Student: A phenylalanine sits on a strand at the site of interest in our target, a PepSY domain-containing protein from Pseudomonadota. The binder is a nanobody, numbered sequentially along its chain.

Target: MKIRYIAVATAALLFTGAAVAGPQCTDAPQSEWMSQDTMKQNLDDQGYTIKKFKVTSGNCYEIYGMDKGGVKVEIYFNPVNGEVIKEERDD

Starting nanobody: QVKLEESGGGSVQTGGSLRLTCAASGRTSRIKQMGWFRQAPGKEREFVSGINLKSGSTGYADSVKGRFTISRDNAKNTVDLQMNSLKPEDTAIYYCAASLSSSSLTRRLGYFYWGQGTQVTVSS

Folding the sequences together gives this model.
């Protein structure tokens, strides 16, 4: 009589305790997003200096740079509609 | 994806009236709010008036309250600015702007589509 072990693969749901890196902006597919060039041109036209422009894991356009007055800013935009989701200013 | 064209600018004497029209084309169904900003020579571009296209809620800069009226025609994808009792201080290039969000009527950062502007000149 062969003894069969049933291996129960326990899928541990690991909640990675890492801090959330940034906000969640949209679930929309990238085909619905404003182009990066549209976003960058609008910010440049308003006098922003863009130091970094990133697409985040939360589906945001993240801008790091300076506003027209030279104030350091970090801004997360919803790429679908341009809504400011989070903004940090160093003023 | 969204294009804005202003019309109706010109010259008028103090106390006169002008009506500006902004026509939106392209992917206009995504526009949530539209507004007017103005820029006088040597000054920053400033908010004049805005309208939420869904609710019809409006906002005005203090300097134009009671004299300017913003209105919309969603069927034509237009927004008008009726400017009455014009003063020399109203002289500026007037820009139409559109936002795909409705978070703030007055904040320039939230407006991502702009027209080329139309000149309004009010002589004394």
């Amino acid at each position: 009589m062969k003894i069969r072990y049933i291996a129960v693969a326990t899928a541990a749901l690991l909640f990675t305790g890492a801090a959330v890196a940034g906000p969640q902006c949209t679930d929309a597919p990238q085909s619905e997003w404003m182009s990066q060039d549209t976003m960058k041109q609008n910010l440049d036209d308003q006098g922003y200096t863009i130091k970094k422009f990133k697409v985040t894991s939360g589906n945001c356009y993240e801008i790091y740079g300076m506003d027209k007055g030279g104030v350091k800013v970090e801004i997360y935009f919803n790429p679908v509609n341009g809504e400011v989701i989070k903004e940090e200013r160093d003023d | 994806q969204v294009k804005l064209e202003e019309s109706g600018g010109g010259s008028v004497q103090t106390g006169g009236s002008l009506r500006l029209t902004c026509a939106a084309s392209g992917r206009t169904s995504r526009i949530k709010q539209m507004g007017w900003f103005r820029q006088a020579p040597g000054k920053e571009r400033e908010f004049v008036s805005g309208i939420n296209l869904k609710s019809g809620s409006t906002g005005y800069a203090d300097s134009v309250k009671g004299r300017f009226t913003i209105s919309r025609d969603n069927a034509k994808n237009t927004v008008d600015l009726q400017m009455n009792s014009l003063k020399p201080e109203d002289t500026a290039i007037y820009y139409c702007a559109a936002s795909l969000s409705s978070s703030s009527l007055t904040r320039r950062l939230g407006y991502f589509y702009w027209g080329q502007g139309t000149q309004v000149t009010v002589s004394s």

Tutor: That is the target's Phe77. All structures and binding effects here are computed, not measured. The starting nanobody has no reliable pose.

Student: So if I introduce p.Arg108Met + p.Leu109Ile + p.Gly110Gln into its CDR3 loop, does binding go down?

Tutor: No, predicted binding rises sharply, making this the running best. Ile109 nestles against the target's Leu43, Tyr48, Phe77 and Val84, a greasy patch suited to a hydrophobic side chain. The backbones of Met108 and Ile109 hydrogen-bond to the target's Gln46, while Gln110 bonds to its Gly82 backbone and touches Glu83. The three substitutions share the credit.

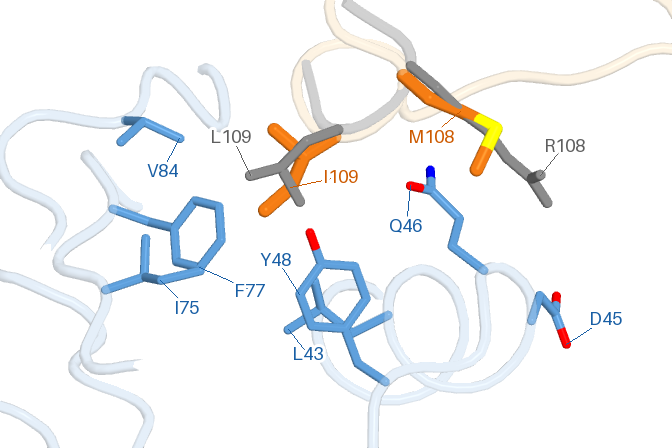
Binder p.Leu109Ile and p.Arg108Met near target Leu43, Gln46 and Phe77, with old side chains gray, new ones orange and target residues blue. In every panel, a dashed line is a polar contact in that particular model; a bond that most other predictions lack is treated as absent in the text.

Student: Is p.Arg30Ser + p.Gln33Val + p.Ser101Val an upgrade?

Tutor: No, a large predicted downgrade. In CDR1, Ser30 loses arginine's hydrogen bond to the target's Val80 backbone, and position 33 makes no lasting contact either way. Val101 adds the target's Asn81 to its Glu83 contact, but Ser103 loses its hold on Glu83 and Gln110 its bond to Gly82.

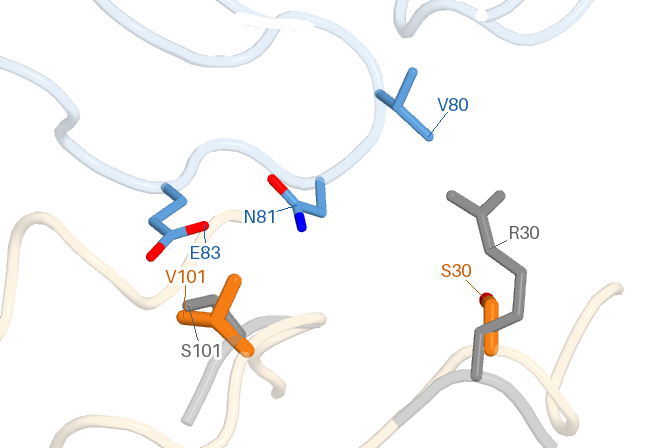
Binder p.Ser101Val and p.Arg30Ser near target Val80, Asn81 and Glu83.

Student: What's the verdict on p.Leu100Phe + p.Ser103Asp + p.Ile109Val + p.Tyr111Phe?

Tutor: Unfavourable, with much weaker predicted binding. No dependable pose remains, so explanations are inferences from the old contacts. Asp103 would bring negative charge beside the target's Glu83, and the shorter Val109 may underfill the hydrophobic patch.

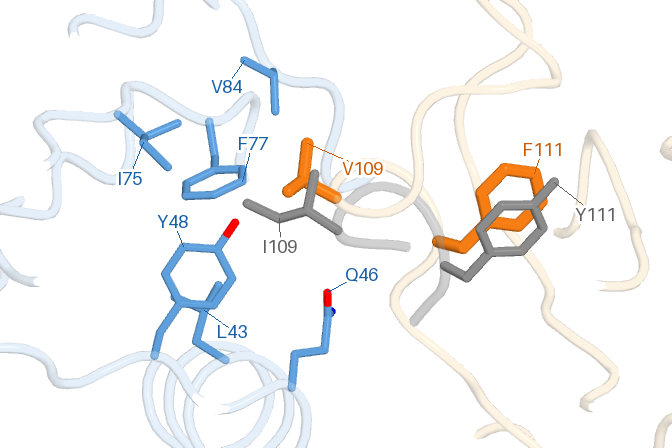
Binder p.Ile109Val and p.Tyr111Phe near target Leu43, Tyr48 and Phe77.

Student: If I introduce p.Ser101Arg + p.Ile109Val + p.Gln110Ile, does binding go down?

Tutor: Yes, the prediction drops steeply, with no settled pose. Position 109 again loses a carbon, and Ile110 lacks the amide that can bond to the target's backbone.

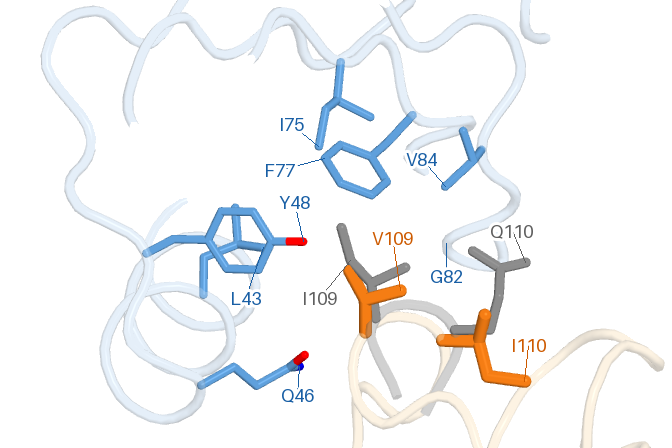
Binder p.Ile109Val and p.Gln110Ile near target Phe77, Gly82 and Val84.

Student: Is p.Arg30Tyr + p.Arg107His + p.Gln110Ser an upgrade?

Tutor: No, a major computed downgrade, leaving the pose uncertain. Arg107 forms a salt bridge with the target's Glu87, despite lying near its like-charged Arg89. Histidine, shorter and mostly neutral, probably cannot keep that bridge.

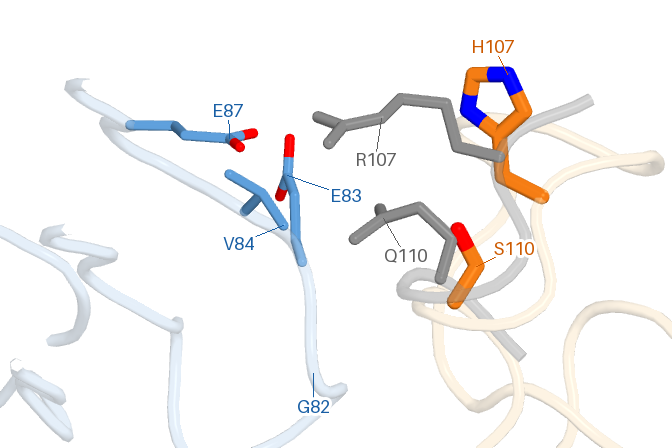
Binder p.Gln110Ser and p.Arg107His near target Gly82, Glu83 and Glu87.

Student: What's the verdict on p.Leu100Val + p.Ser101Asp + p.Gln110Ile + p.Phe112Gln?

Tutor: Strongly unfavourable in the prediction, without a trustworthy pose. Asp101 may repel the target's Glu83. Polar Gln112 also replaces a ring resting against the target's Met34, Met39, Asn42, Phe77 and Gly82, a mostly nonpolar surface.

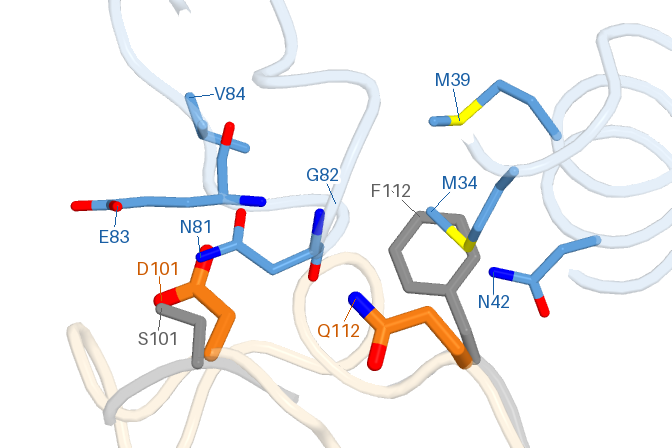
Binder p.Phe112Gln and p.Ser101Asp, overlaid on the earlier pose, near target Met34, Met39 and Glu83.

Student: If I introduce p.Met108Val + p.Gln110Glu + p.Tyr111Leu, does binding go down?

Tutor: Yes, modelled binding falls a long way and the pose is lost. Glu110 keeps glutamine's shape but cannot donate a side-chain hydrogen bond, and may repel the target's Glu83. Tyr111 bonds to the target's Asn42 and Gln46 through its backbone, so leucine's effect is unclear.

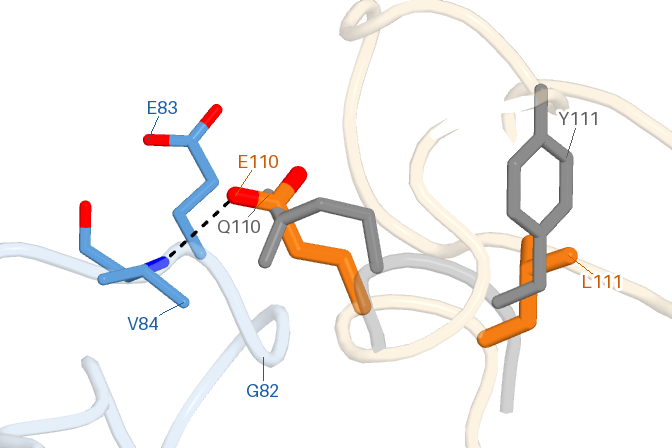
Binder p.Gln110Glu and p.Tyr111Leu near target Gly82, Glu83 and Val84.

Student: Is p.Arg30Glu + p.Ser101Arg + p.Ser103Asn + p.Phe112Met an upgrade?

Tutor: No, a steep predicted downgrade with no clear pose. Glu30 cannot donate arginine's hydrogen bond. Arg101 might seem a match for the target's Glu83, but could be too bulky for serine's place.

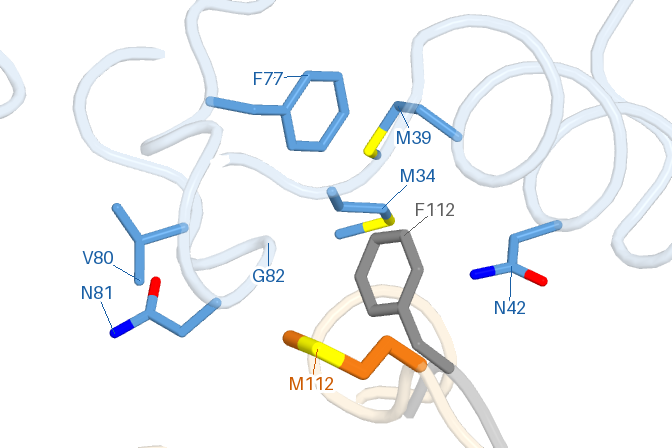
Binder p.Phe112Met near target Met34, Met39 and Phe77.

Student: What's the verdict on p.Leu100Phe + p.Ser103Tyr + p.Ile109Leu + p.Phe112Tyr?

Tutor: Unfavourable: predicted binding is far weaker and the pose unresolved. New rings at 100 and 103 may crowd the target's Asn81 and Glu83. Leu109 stays hydrophobic but branches differently, which could spoil its fit.

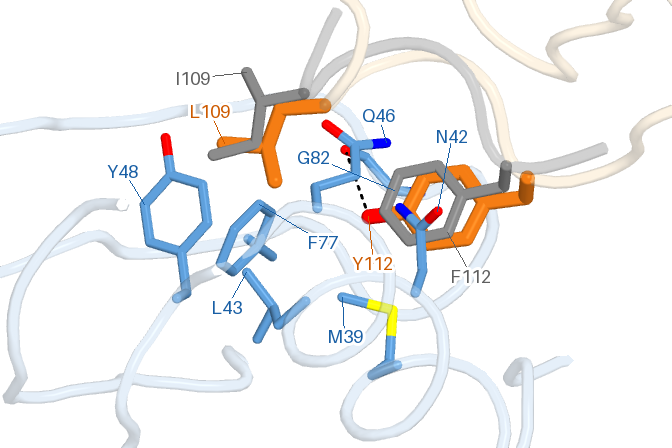
Binder p.Ile109Leu and p.Phe112Tyr near target Leu43, Tyr48 and Phe77.

Student: If I introduce p.Ile31Asn + p.Met108Arg + p.Gln110Phe + p.Phe112Val, does binding go down?

Tutor: Yes, heavily in the prediction, and no firm pose emerges. Ile31 has no stable contact to lose. Phe110 gives up a hydrogen-bonding side chain, Arg108 puts charge where methionine lies against the target's Gln46, and Val112 is smaller. Their effects cannot be separated.

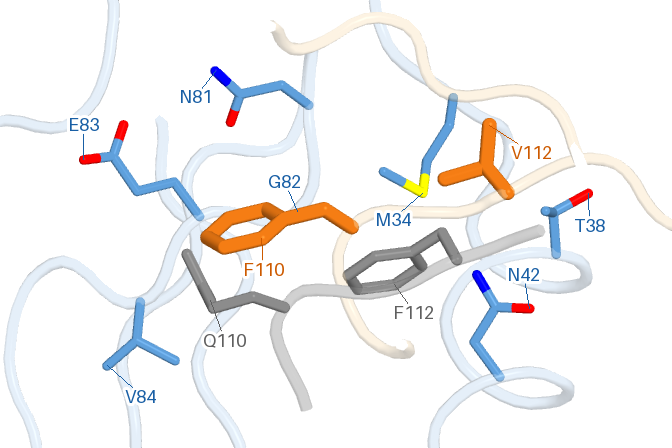
Binder p.Phe112Val and p.Gln110Phe near target Met34, Gly82 and Glu83.

Student: Is p.Ser103Arg + p.Ile109Leu + p.Gln110Asn + p.Phe112Asn an upgrade?

Tutor: No, a large modelled downgrade, lacking a credible pose. Asn110 keeps the amide but may fall short of the target's backbone, and Asn112 brings polarity to a greasy surface.

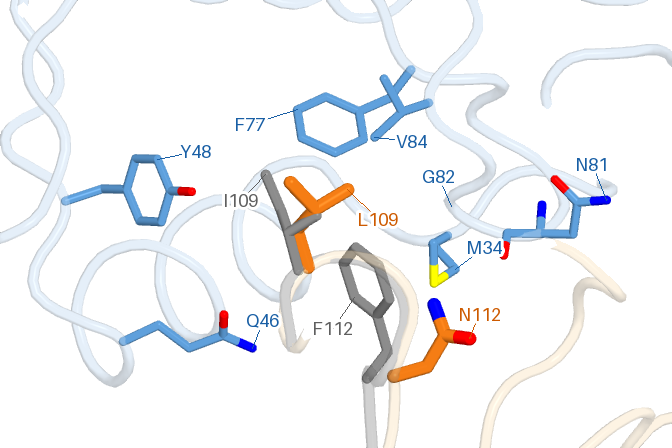
Binder p.Ile109Leu and p.Phe112Asn, overlaid on the earlier pose, near target Met34, Tyr48 and Phe77.

Student: What's the verdict on p.Leu100His + p.Ser101Gln + p.Ser103Gln + p.Gln110Phe?

Tutor: Very unfavourable for predicted binding, with the pose undetermined. Both serines touch the target's Glu83, as does Gln110, so enlarging all three may overcrowd that spot.

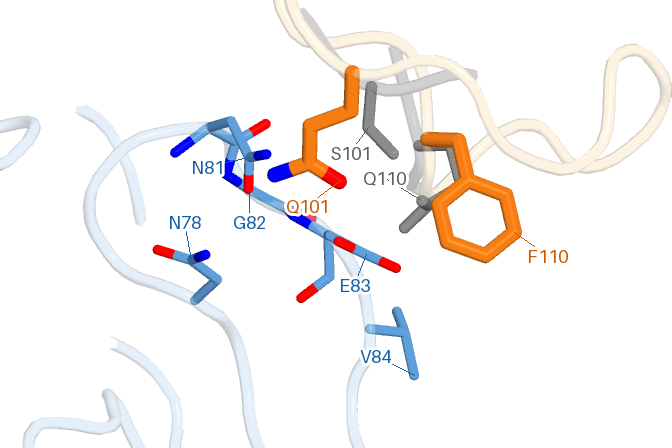
Binder p.Gln110Phe and p.Ser101Gln, overlaid on the earlier pose, near target Asn81, Gly82 and Glu83.

Student: If I introduce p.Ser103Asn + p.Arg107His + p.Met108His, does binding go down?

Tutor: Yes, computed binding plunges and the pose becomes unreliable. His107 probably forfeits the bridge to the target's Glu87, while His108 may fit against its Gln46 less well than flexible methionine.

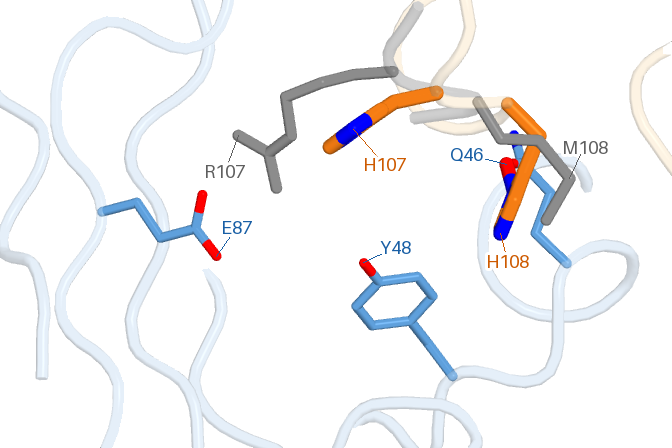
Binder p.Met108His and p.Arg107His near target Gln46, Tyr48 and Glu87.

Student: Is p.Ser101Arg + p.Ser103Lys + p.Arg107Tyr + p.Phe112Thr an upgrade?

Tutor: No, a severe predicted downgrade, with no convincing pose. Positive charges at 101 and 103 apparently cannot make up for their bulk or for the charge lost opposite the target's Glu87.

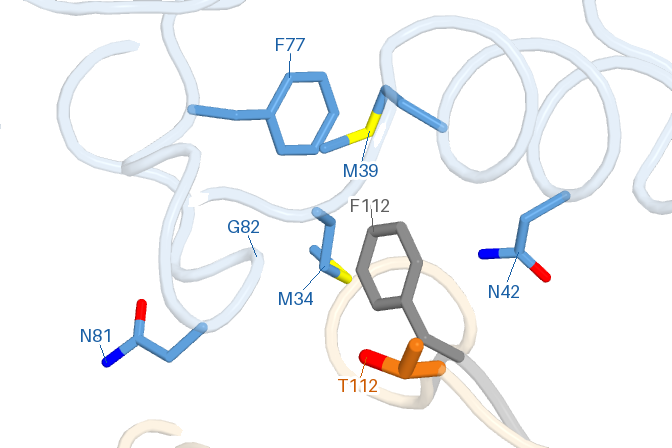
Binder p.Phe112Thr, overlaid on the earlier pose, near target Met34, Met39 and Phe77.

Student: What's the verdict on p.Ser29Asp + p.Met108Arg + p.Ile109Leu + p.Gln110Phe?

Tutor: Unfavourable, with far weaker expected binding and no definite pose. Ser29 has no persistent target contact. The likelier cause is restoring the starting residues at 108 and 109 while also removing Gln110's amide.

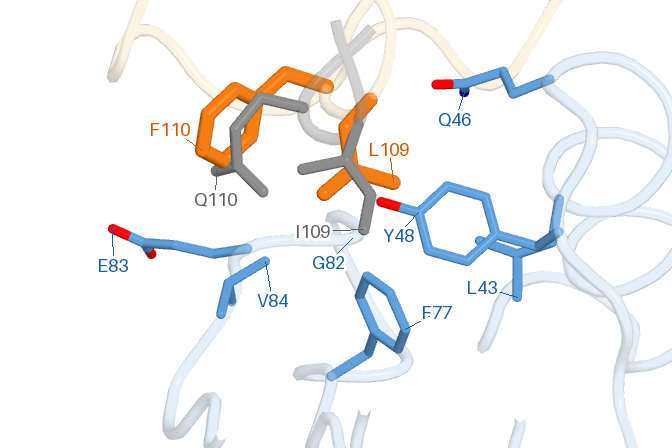
Binder p.Ile109Leu and p.Gln110Phe near target Tyr48, Phe77 and Glu83.

Student: If I introduce p.Gln33Val + p.Met34Ile + p.Ser101Ala + p.Phe112Val, does binding go down?

Tutor: No, predicted binding clearly goes up, and this variant becomes the running best. The binder's positions 33 and 34 make no lasting contact before or after. Ala101 touches the target's Asn81 as well as Glu83, while Val112 keeps only the target's Met34.

Ser103 gains a hydrogen bond to the target's Glu83, Arg107 a contact with its Val84, and Ile109 a backbone bond to its Asn42. Gln110 trades the target's Gly82 backbone for that of Val84. Smaller side chains may let the loop settle differently, but no substitution is isolated, and Val33 and Val112 each appear in a poorer variant too.

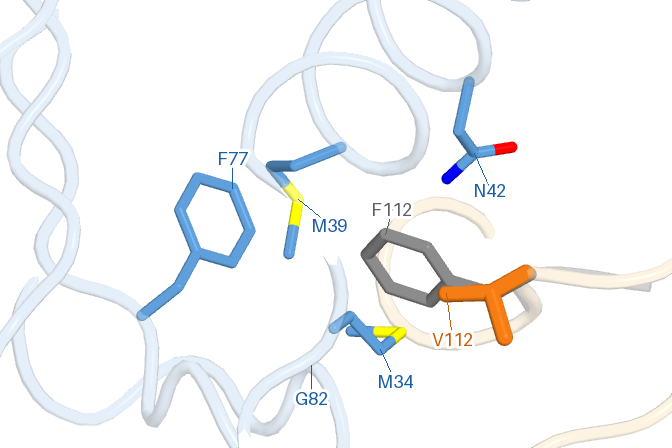
Binder p.Phe112Val near target Met34, Met39 and Phe77.

Student: Which design is best overall?

Tutor: This one, with a confidently modelled interface and far better predicted binding than the start. It carries p.Gln33Val + p.Met34Ile + p.Ser101Ala + p.Arg108Met + p.Leu109Ile + p.Gly110Gln + p.Phe112Val.

Final nanobody: QVKLEESGGGSVQTGGSLRLTCAASGRTSRIKVIGWFRQAPGKEREFVSGINLKSGSTGYADSVKGRFTISRDNAKNTVDLQMNSLKPEDTAIYYCAASLASSSLTRMIQYVYWGQGTQVTVSS

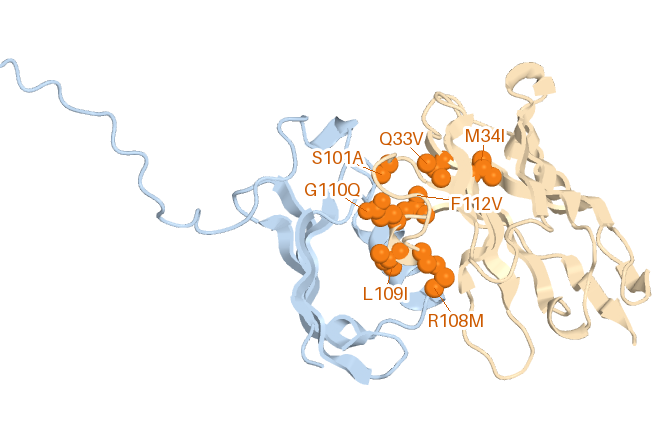
The whole final complex, with the target pale blue, the binder pale orange and side chains differing from the start as orange spheres.

Student: So what does this target want from a binder?

Tutor: The predictions favour a CDR3 that sets Ile109 against the target's Leu43, Tyr48 and Phe77, with the backbones of Met108, Ile109 and Tyr111 bonding along its Asn42 and Gln46 helix. They favour Gln110's amide reaching the target's backbone, Leu100 against its Asn81, and small residues at 101 and 103 beside its Glu83. Arg107 and framework Glu44 supply salt bridges to the target's Glu87 and Lys68, respectively. At 112, a modest hydrophobic side chain touching the target's Met34 suffices.

They disfavour bulk or negative charge near the target's Glu83, polar residues at 112, and replacing Arg107, Ile109 or Gln110. Because substitutions always come in groups, each preference remains an inference.